The target is a restriction endonuclease from Megamonas, possibly just one domain of it.

Target sequence: MKTYIECKYWNSNKTIGREEIQKLAGAAMMDGVKNAIFITTSTYNENAFETARALNKNGFNINLWTTKDLLAFINK

Starting nanobody, numbered sequentially rather than by an antibody scheme: QVQLQESGGGLVQAGGSLRLSCAASGQTSSIYVMGWFRQAPGKEREFVALIILRDGRAYYADSVQGRFTISRDNAETTVYLQMNSLKPEDTAVYYCAALGVRSEVGPDLFAYWGQGTQVTVSS

Structure prediction before any mutation:
């Protein structure tokens, strides 16, 4: 089982948008991987979530995590 | 590739203190998070602490909150775990782990692990 992870650190209050999610999906697809996790210290805007949902309808499994999600996962 | 090397483990009496170090080498600019996990005999490995290297924000398991402090050096290649007010329940092998900014990972997410260092807290 392969999962592609990309972590994005922002020094500002900027949010992660559609373009970053499309880049993640593209990179995962080129490696033949459909499971992907994006992790950020900031937040996602509505377009990022919309993009992930559209990709997931088309055979991807894109997960958009913040630091809180990472901590929840490792505290299991 | 990243290699992690722990040091600083040992035997200490309850109520005592110990400082663990984890030095990262190799492609260290690709590290997003470093942290500490521990595993006591017959138990599953559990989270202890982590630090986001670029901004220094630290997070702790409830069982060590207020007693342990994770920190990093200015070069962002070594992390430390200061363990105070140690209890026999803290006895475990302590592992350093790292999550990279771009990686293919298994079910644990952390791609890089050290060999572990034994911490033993006697009554």
């Amino acid at each position: 089982m392969k999962t592609y992870i990309e972590c994005k650190y922002w020094n500002s209050n900027k949010t992660i948008g559609r373009e970053e999610i499309q880049k993640l999906a593209g990179a995962a697809m080129m490696d033949g991987v459909k499971n992907a996790i994006f992790i950020t210290t900031s937040t996602y805007n509505e377009n990022a979530f919309e993009t992930a949902r559209a990709l997931n309808k088309n055979g991807f499994n894109i997960n958009l995590w913040t630091t809180k999600d990472l901590l929840a996962f490792i505290n299991k | 590739q990243v290699q992690l090397q722990e040091s600083g483990g040992g035997l200490v009496q309850a109520g005592g203190s110990l400082r663990l170090s984890c030095a990262a080498s190799g492609q260290t600019s690709s590290i997003y998070v470093m942290g500490w996990f521990r595993q006591a005999p017959g138990k599953e490995r559990e989270f202890v602490a982590l630090i986001i290297l670029r901004d220094g924000r630290a997070y702790y398991a409830d069982s060590v909150q207020g007693r342990f402090t994770i920190s990093r050096d200015n070069a962002e290649t070594t992390v430390y775990l200061q363990m105070n007010s140690l209890k026999p329940e803290d006895t475990a092998v302590y592992y350093c782990a790292a999550l990279g900014v771009r990686s293919e990972v298994g079910p644990d997410l952390f791609a890089y692990w050290g060999q572990g260092t034994q911490v033993t807290v006697s009554s």

All structures and binding effects described here are computed, and none is measured.

Does the nanobody change R102→A confer improved recognition of the target?

Prediction: No, recognition worsens. In CDR3, R102 lies against the target's Y4 and forms a salt bridge with its E6. Alanine gives up both, making only a backbone hydrogen bond to target I5. Nearby, binder L109 picks up target I37 while binder L99 loses target C7. The long, positive side chain is probably what is missed, and the starting design remains the current lead.

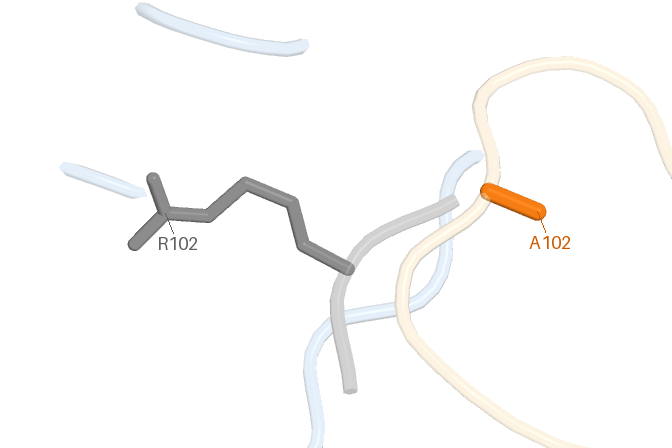
R102→A with the old binder laid onto the new pose, old side chain in gray and new in orange; target residues, blue in these close-ups, are too distant to be drawn here. The close-ups each come from a single predicted structure, whose polar contacts are dashed; some don't hold up in repeat predictions, and the text doesn't count them.

Where does the variant with Y32→F and P107→G land relative to the current lead?

Prediction: Above it. In CDR1, F32 rests on the target's C7, Y9 and T41 just as tyrosine does, so these contacts do not need the hydroxyl. In CDR3, P107 only grazes target F73, and glycine makes no lasting contact. Binder E104 and L109 gain target Y4 and L70 respectively, while binder Y59 loses target T67. A less polar ring or a more flexible loop could be responsible. Both changes are carried forward.

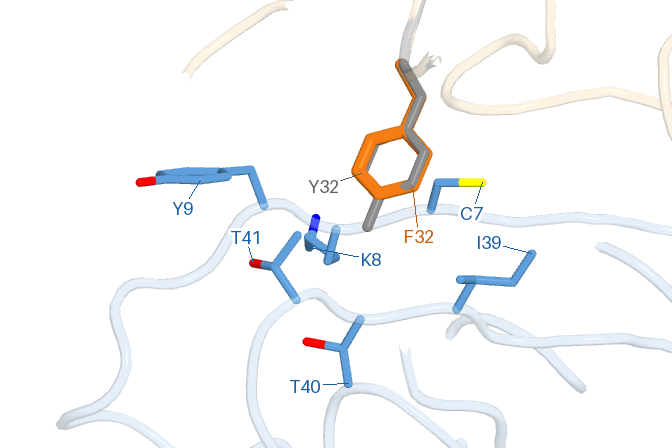
Y32→F beside target C7, Y9 and T41.

True or false: the R102→M variant would outperform the current lead in binding the target.

Prediction: False, it would underperform. Methionine is long enough to lie against the target's Y4 and E6, but it cannot form arginine's salt bridge with E6. A new salt bridge between binder E104 and target K2 does not make up the difference. Length alone seems insufficient here, which points to the positive charge, and R102 stays.

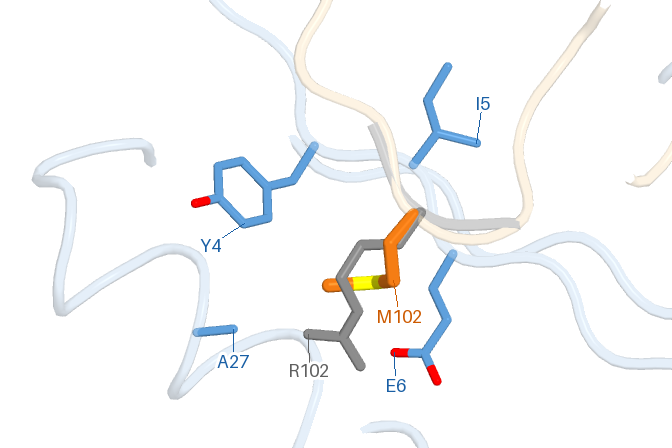
R102→M with target Y4, I5 and E6.

Does E104→T sacrifice binding strength?

Prediction: No, strength improves. E104, in CDR3, touches the target's K2 and Y4 but puts a negative charge close to its D31. Threonine keeps the K2 contact and hydrogen-bonds to D31. Relief of that repulsion plausibly outweighs losing the Y4 contact and the one between binder L99 and target I5. This variant becomes the current lead.

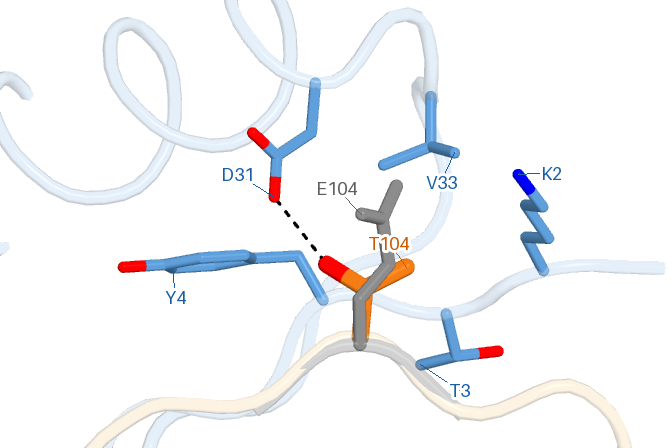
E104→T among target K2, Y4 and D31.

Do G100→L, V101→I and S103→A together confer improved recognition of the target?

Prediction: Yes, recognition improves. This stretch of CDR3 pairs with a target strand, backbone to backbone, and the hydrogen bonds from binder 101 to target C7 and from binder 103 to target I5 both persist. Position 100 only brushes C7, whether glycine or leucine. The unchanged contacts do not explain the gain, and no single change can take the credit. All three join the current lead.

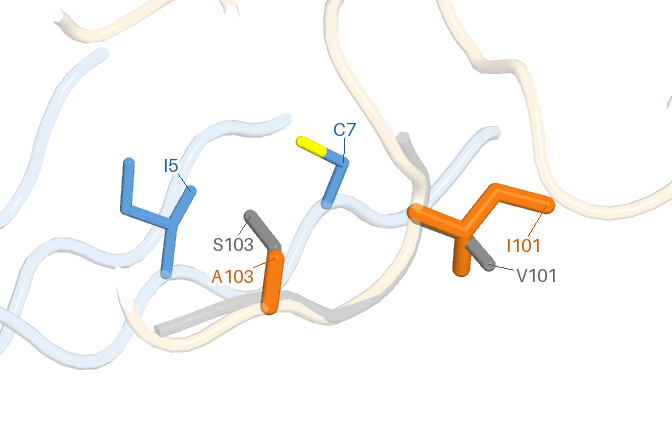
V101→I and S103→A alongside target I5 and C7.

Where does the variant with D55→E and L100→F land relative to the current lead?

Prediction: Below it. In CDR2, D55 sits against the target's Y9, whereas the longer glutamate lies on its T41 instead. F100, like leucine, hardly reaches target C7. Losing the Y9 contact may be the cost, though the bulkier ring at 100 could also contribute. Neither change is kept.

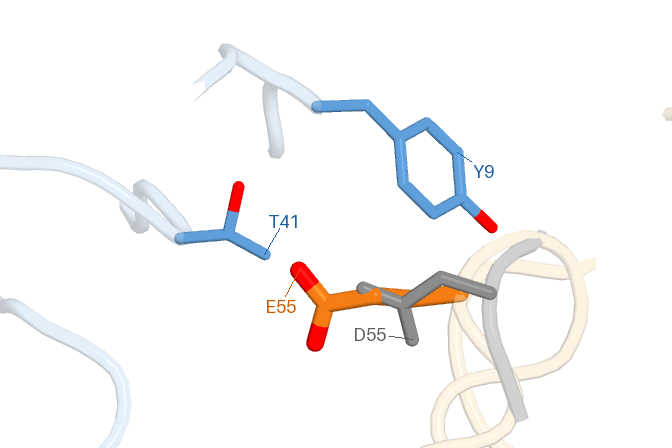
D55→E near target Y9 and T41.

True or false: the R57→L variant would outperform the current lead in binding the target.

Prediction: False, the two would roughly tie. R57, in CDR2, only skims the target's Y9 and T41, and leucine makes no persistent contact. The arginine's charge apparently contributes little in this pose, and the current lead is unchanged.

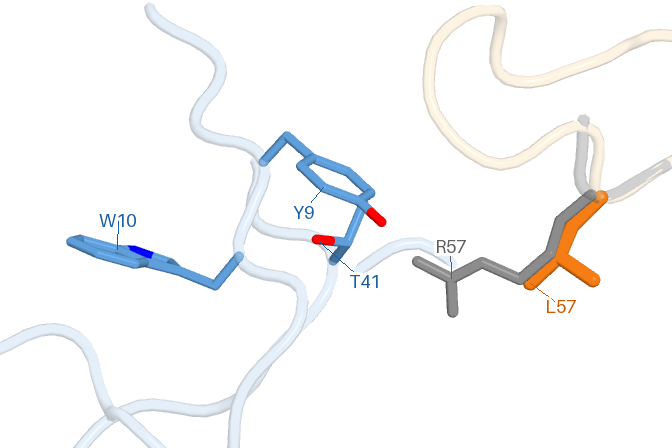
R57→L near target Y9, W10 and T41.

Does Y59→T sacrifice binding strength?

Prediction: Yes, strength is sacrificed. Y59, in CDR2, leans on L71 in a target helix. Threonine still reaches L71, and the binder's framework residue F37 gains target I74, so no lost partner accounts for the drop. A broad aromatic ring probably covers the leucine better than a small polar side chain can. Y59 is retained.

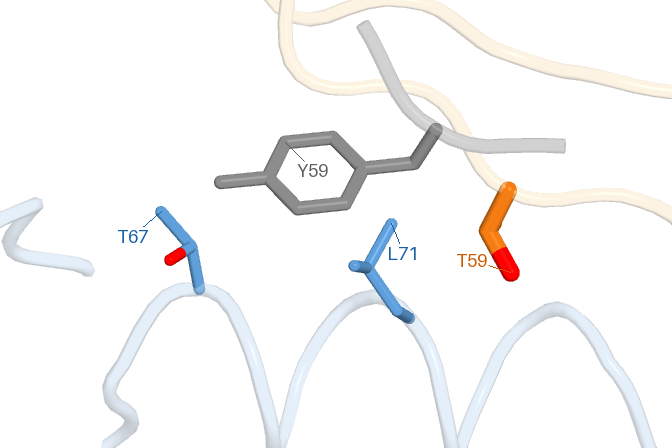
Y59→T with target T67 and L71.

Do F32→K, I52→H and R102→Y together confer improved recognition of the target?

Prediction: No, recognition worsens sharply. In the current lead, F32 covers the target's C7, Y9 and T41, I52 in CDR2 touches its T41, and R102 lies against its E6. The variant cannot be placed on the target with confidence, so its contacts are unknown. It swaps two hydrophobic side chains for charged or polar ones and removes the positive charge beside E6, any of which might hurt. All three changes are discarded.

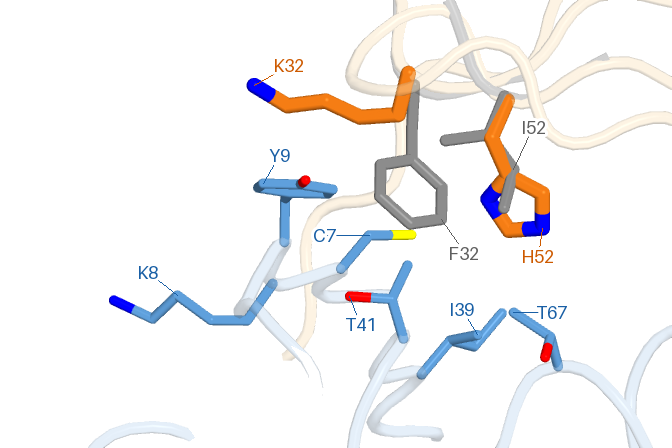
F32→K and I52→H, with the variant laid onto the earlier design's pose, near target C7, Y9 and T41.

Where does the variant with R57→K and T104→V land relative to the current lead?

Prediction: On par. Lysine at 57 gives up arginine's glancing contacts with the target's Y9 and T41. Valine at 104 loses the hydrogen bond to target D31 but nestles against that residue and target K2 and Y4. Unless the two changes offset each other, a compact, uncharged side chain may matter more at 104 than the hydrogen bond. The current lead keeps R57 and T104.

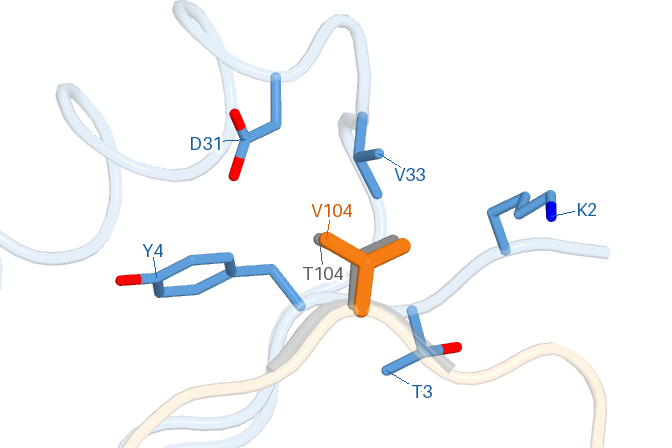
T104→V among target K2, Y4 and D31.

True or false: the variant with I52→L, R57→Y and F110→L would outperform the current lead in binding the target.

Prediction: False, it would underperform by a wide margin. L52 contacts the target's Y9 in place of its T41, and Y57 settles on both. In CDR3, L110 loses phenylalanine's light touch on target I74. The pose shifts: binder F32 leaves target Y9 and T41, and binder F47 leaves target I74. Binder F37 gains target I74 and N75, and binder R45 makes a backbone hydrogen bond to N75. The new contacts seem a poor trade for the old seating, though no one change can be blamed. None is kept.

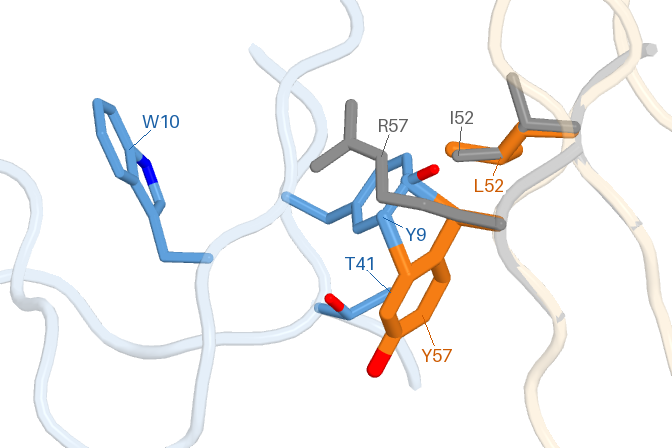
R57→Y and I52→L, with the old binder laid onto the new pose, near target Y9, W10 and T41.

Does L109→F sacrifice binding strength?

Prediction: Yes, strength is sacrificed. L109, in CDR3, fits against a hydrophobic patch formed by the target's I5, W65 and F73. Phenylalanine keeps these partners and adds target I37, so the contacts alone do not explain the decline. The larger, rigid ring may fit the space less comfortably, and leucine stays.

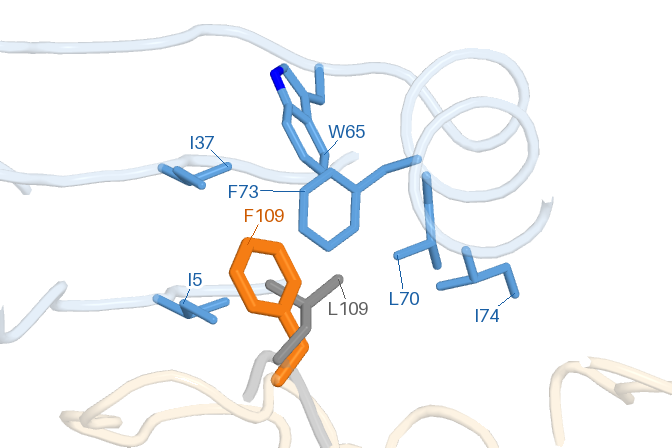
L109→F against target I5, I37, W65 and F73.

Do I101→V and A103→R together confer improved recognition of the target?

Prediction: No, recognition worsens. V101 touches the target's C7 but lacks the backbone hydrogen bond that I101 makes to it. R103 keeps the backbone bond to target I5 with no added side-chain contact, and binder R57 gains target T41. Valine does make the C7 bond in the starting design, so the bulky arginine may be disturbing the strand pairing, though it is not tested alone. Both changes are dropped.

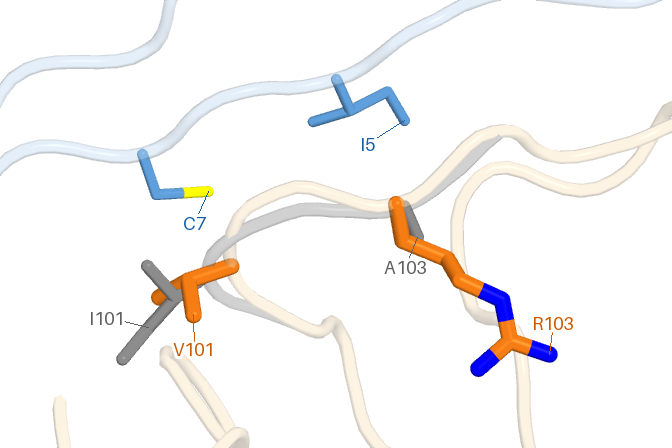
I101→V and A103→R alongside target I5 and C7.

Where does the variant with D55→K and L100→Y land relative to the current lead?

Prediction: Far below it. K55 leaves the target's Y9, lying on its T41 and hydrogen-bonding to the backbone of its W10. Y100 scarcely touches target C7, and binder R102 now sits near the like charge of target K8. As with D55→E and L100→F, a longer residue at 55 comes with an aromatic one at 100, so their effects cannot be separated. The repulsion may add to the cost. D55 and L100 remain.

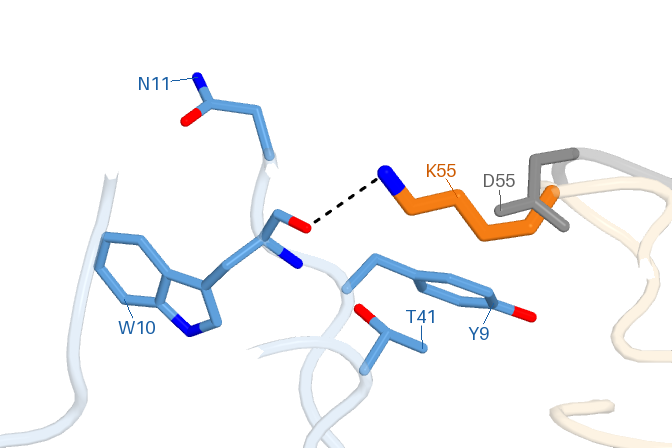
D55→K near target Y9, W10 and T41.

True or false: the variant with R102→F and G107→F would outperform the current lead in binding the target.

Prediction: False, it would underperform. F102 lies on the target's E6 as arginine does, but offers the acid no opposite charge. F107 rests on target F73, whereas glycine only brushes target M1. The result fits the earlier replacements of R102, although filling in the flexible glycine could also hurt. The current lead stands.

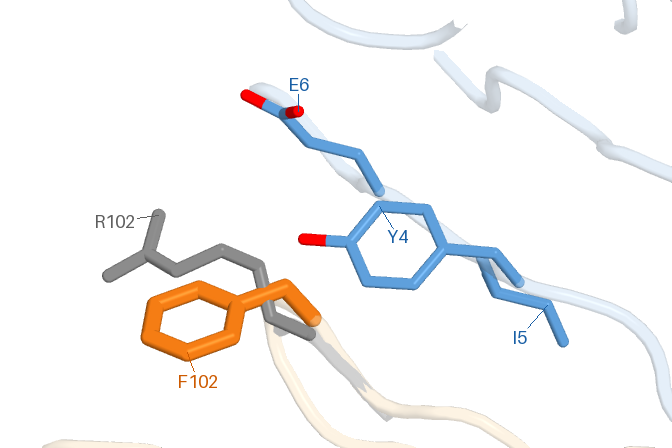
R102→F with target Y4, I5 and E6.

Does T104→Q sacrifice binding strength?

Prediction: Yes, strength is sacrificed. Glutamine still hydrogen-bonds to the target's D31, but contacts its Y4 instead of its K2. Binder R102 also gains packing and a hydrogen bond with Y4, to no net benefit. Taken with glutamate and valine, this suggests that the site prefers a short, branched side chain. T104 is retained.

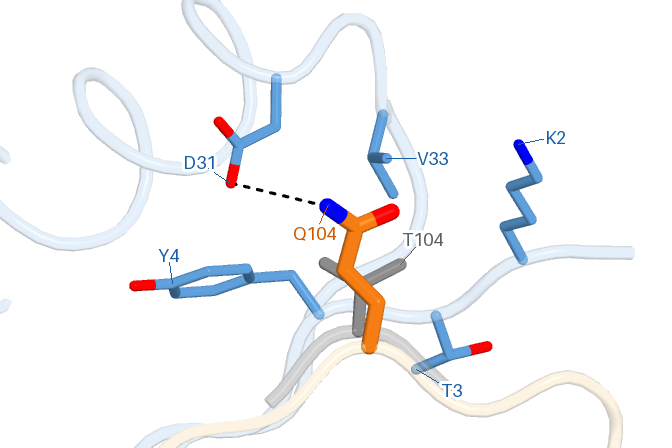
T104→Q among target K2, Y4 and D31.

Does V33→A confer improved recognition of the target?

Prediction: Yes, recognition improves. Neither valine nor alanine at this CDR1 position makes lasting contact with the target, so the effect is probably indirect. Binder R57 now lies on target T41 and hydrogen-bonds to it, binder F37 gains target I74, and binder L50 loses target L71. The smaller side chain may let its neighbors settle differently. The change is carried forward.

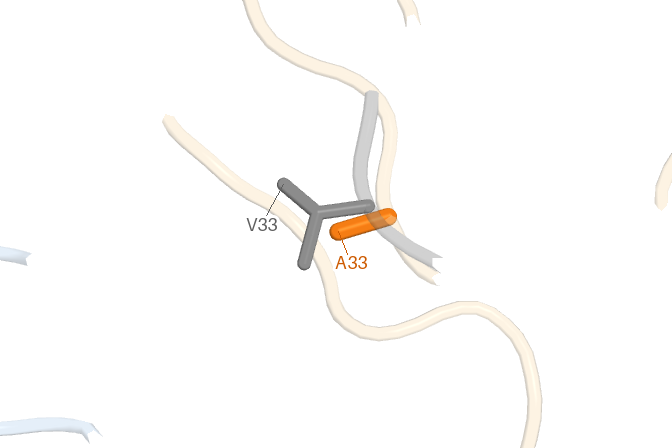
V33→A, with no target residue near enough to be drawn.

The best design overall combines Y32→F, V33→A, G100→L, V101→I, S103→A, E104→T and P107→G. It is predicted to bind far better than the starting nanobody, with a confidently modelled interface.

Final sequence: QVQLQESGGGLVQAGGSLRLSCAASGQTSSIFAMGWFRQAPGKEREFVALIILRDGRAYYADSVQGRFTISRDNAETTVYLQMNSLKPEDTAVYYCAALLIRATVGGDLFAYWGQGTQVTVSS

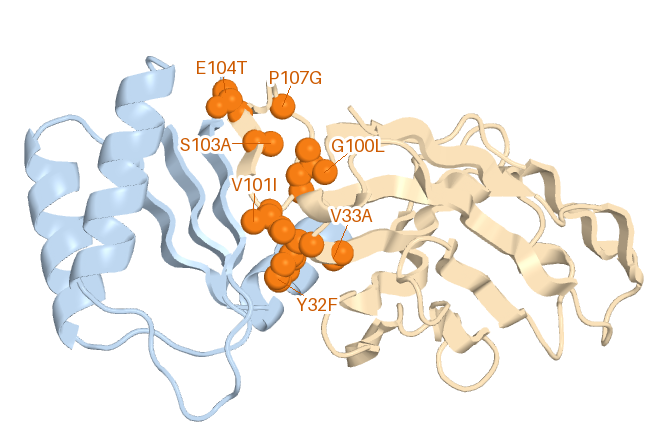
The whole final complex, with the target in pale blue, the binder in pale orange and the side chains that differ from the start as orange spheres.

What does this target want from a binder?

The predictions favor a CDR3 that pairs with the target's strand, with binder I101, A103 and V105 making backbone hydrogen bonds to target C7, I5 and T3. Along that stretch, they favor arginine at 102 beside target E6 and a short, uncharged, branched residue at 104 beside target K2 and D31.

Hydrophobic contacts surround this pairing. Binder L109 sits on target I5, W65 and F73, and binder L99 on target C7 and L70. The binder's aromatic F37, F47 and Y59 cover the target helix around L71 and I74. Binder F32 spans target C7, Y9 and T41, supported by binder R54 and D55 on Y9. A small residue is favored at binder 33, while 57 tolerates leucine or lysine, at least before V33→A brings it onto target T41.

The predictions argue against removing the binder's charge at 102, placing an acid or a long side chain at 104, shrinking Y59 to threonine or enlarging L109 to phenylalanine. Longer residues at 55, aromatics at 100, arginine at 103 and replacements of I52 are also suspect, though each appears only in combination with other changes.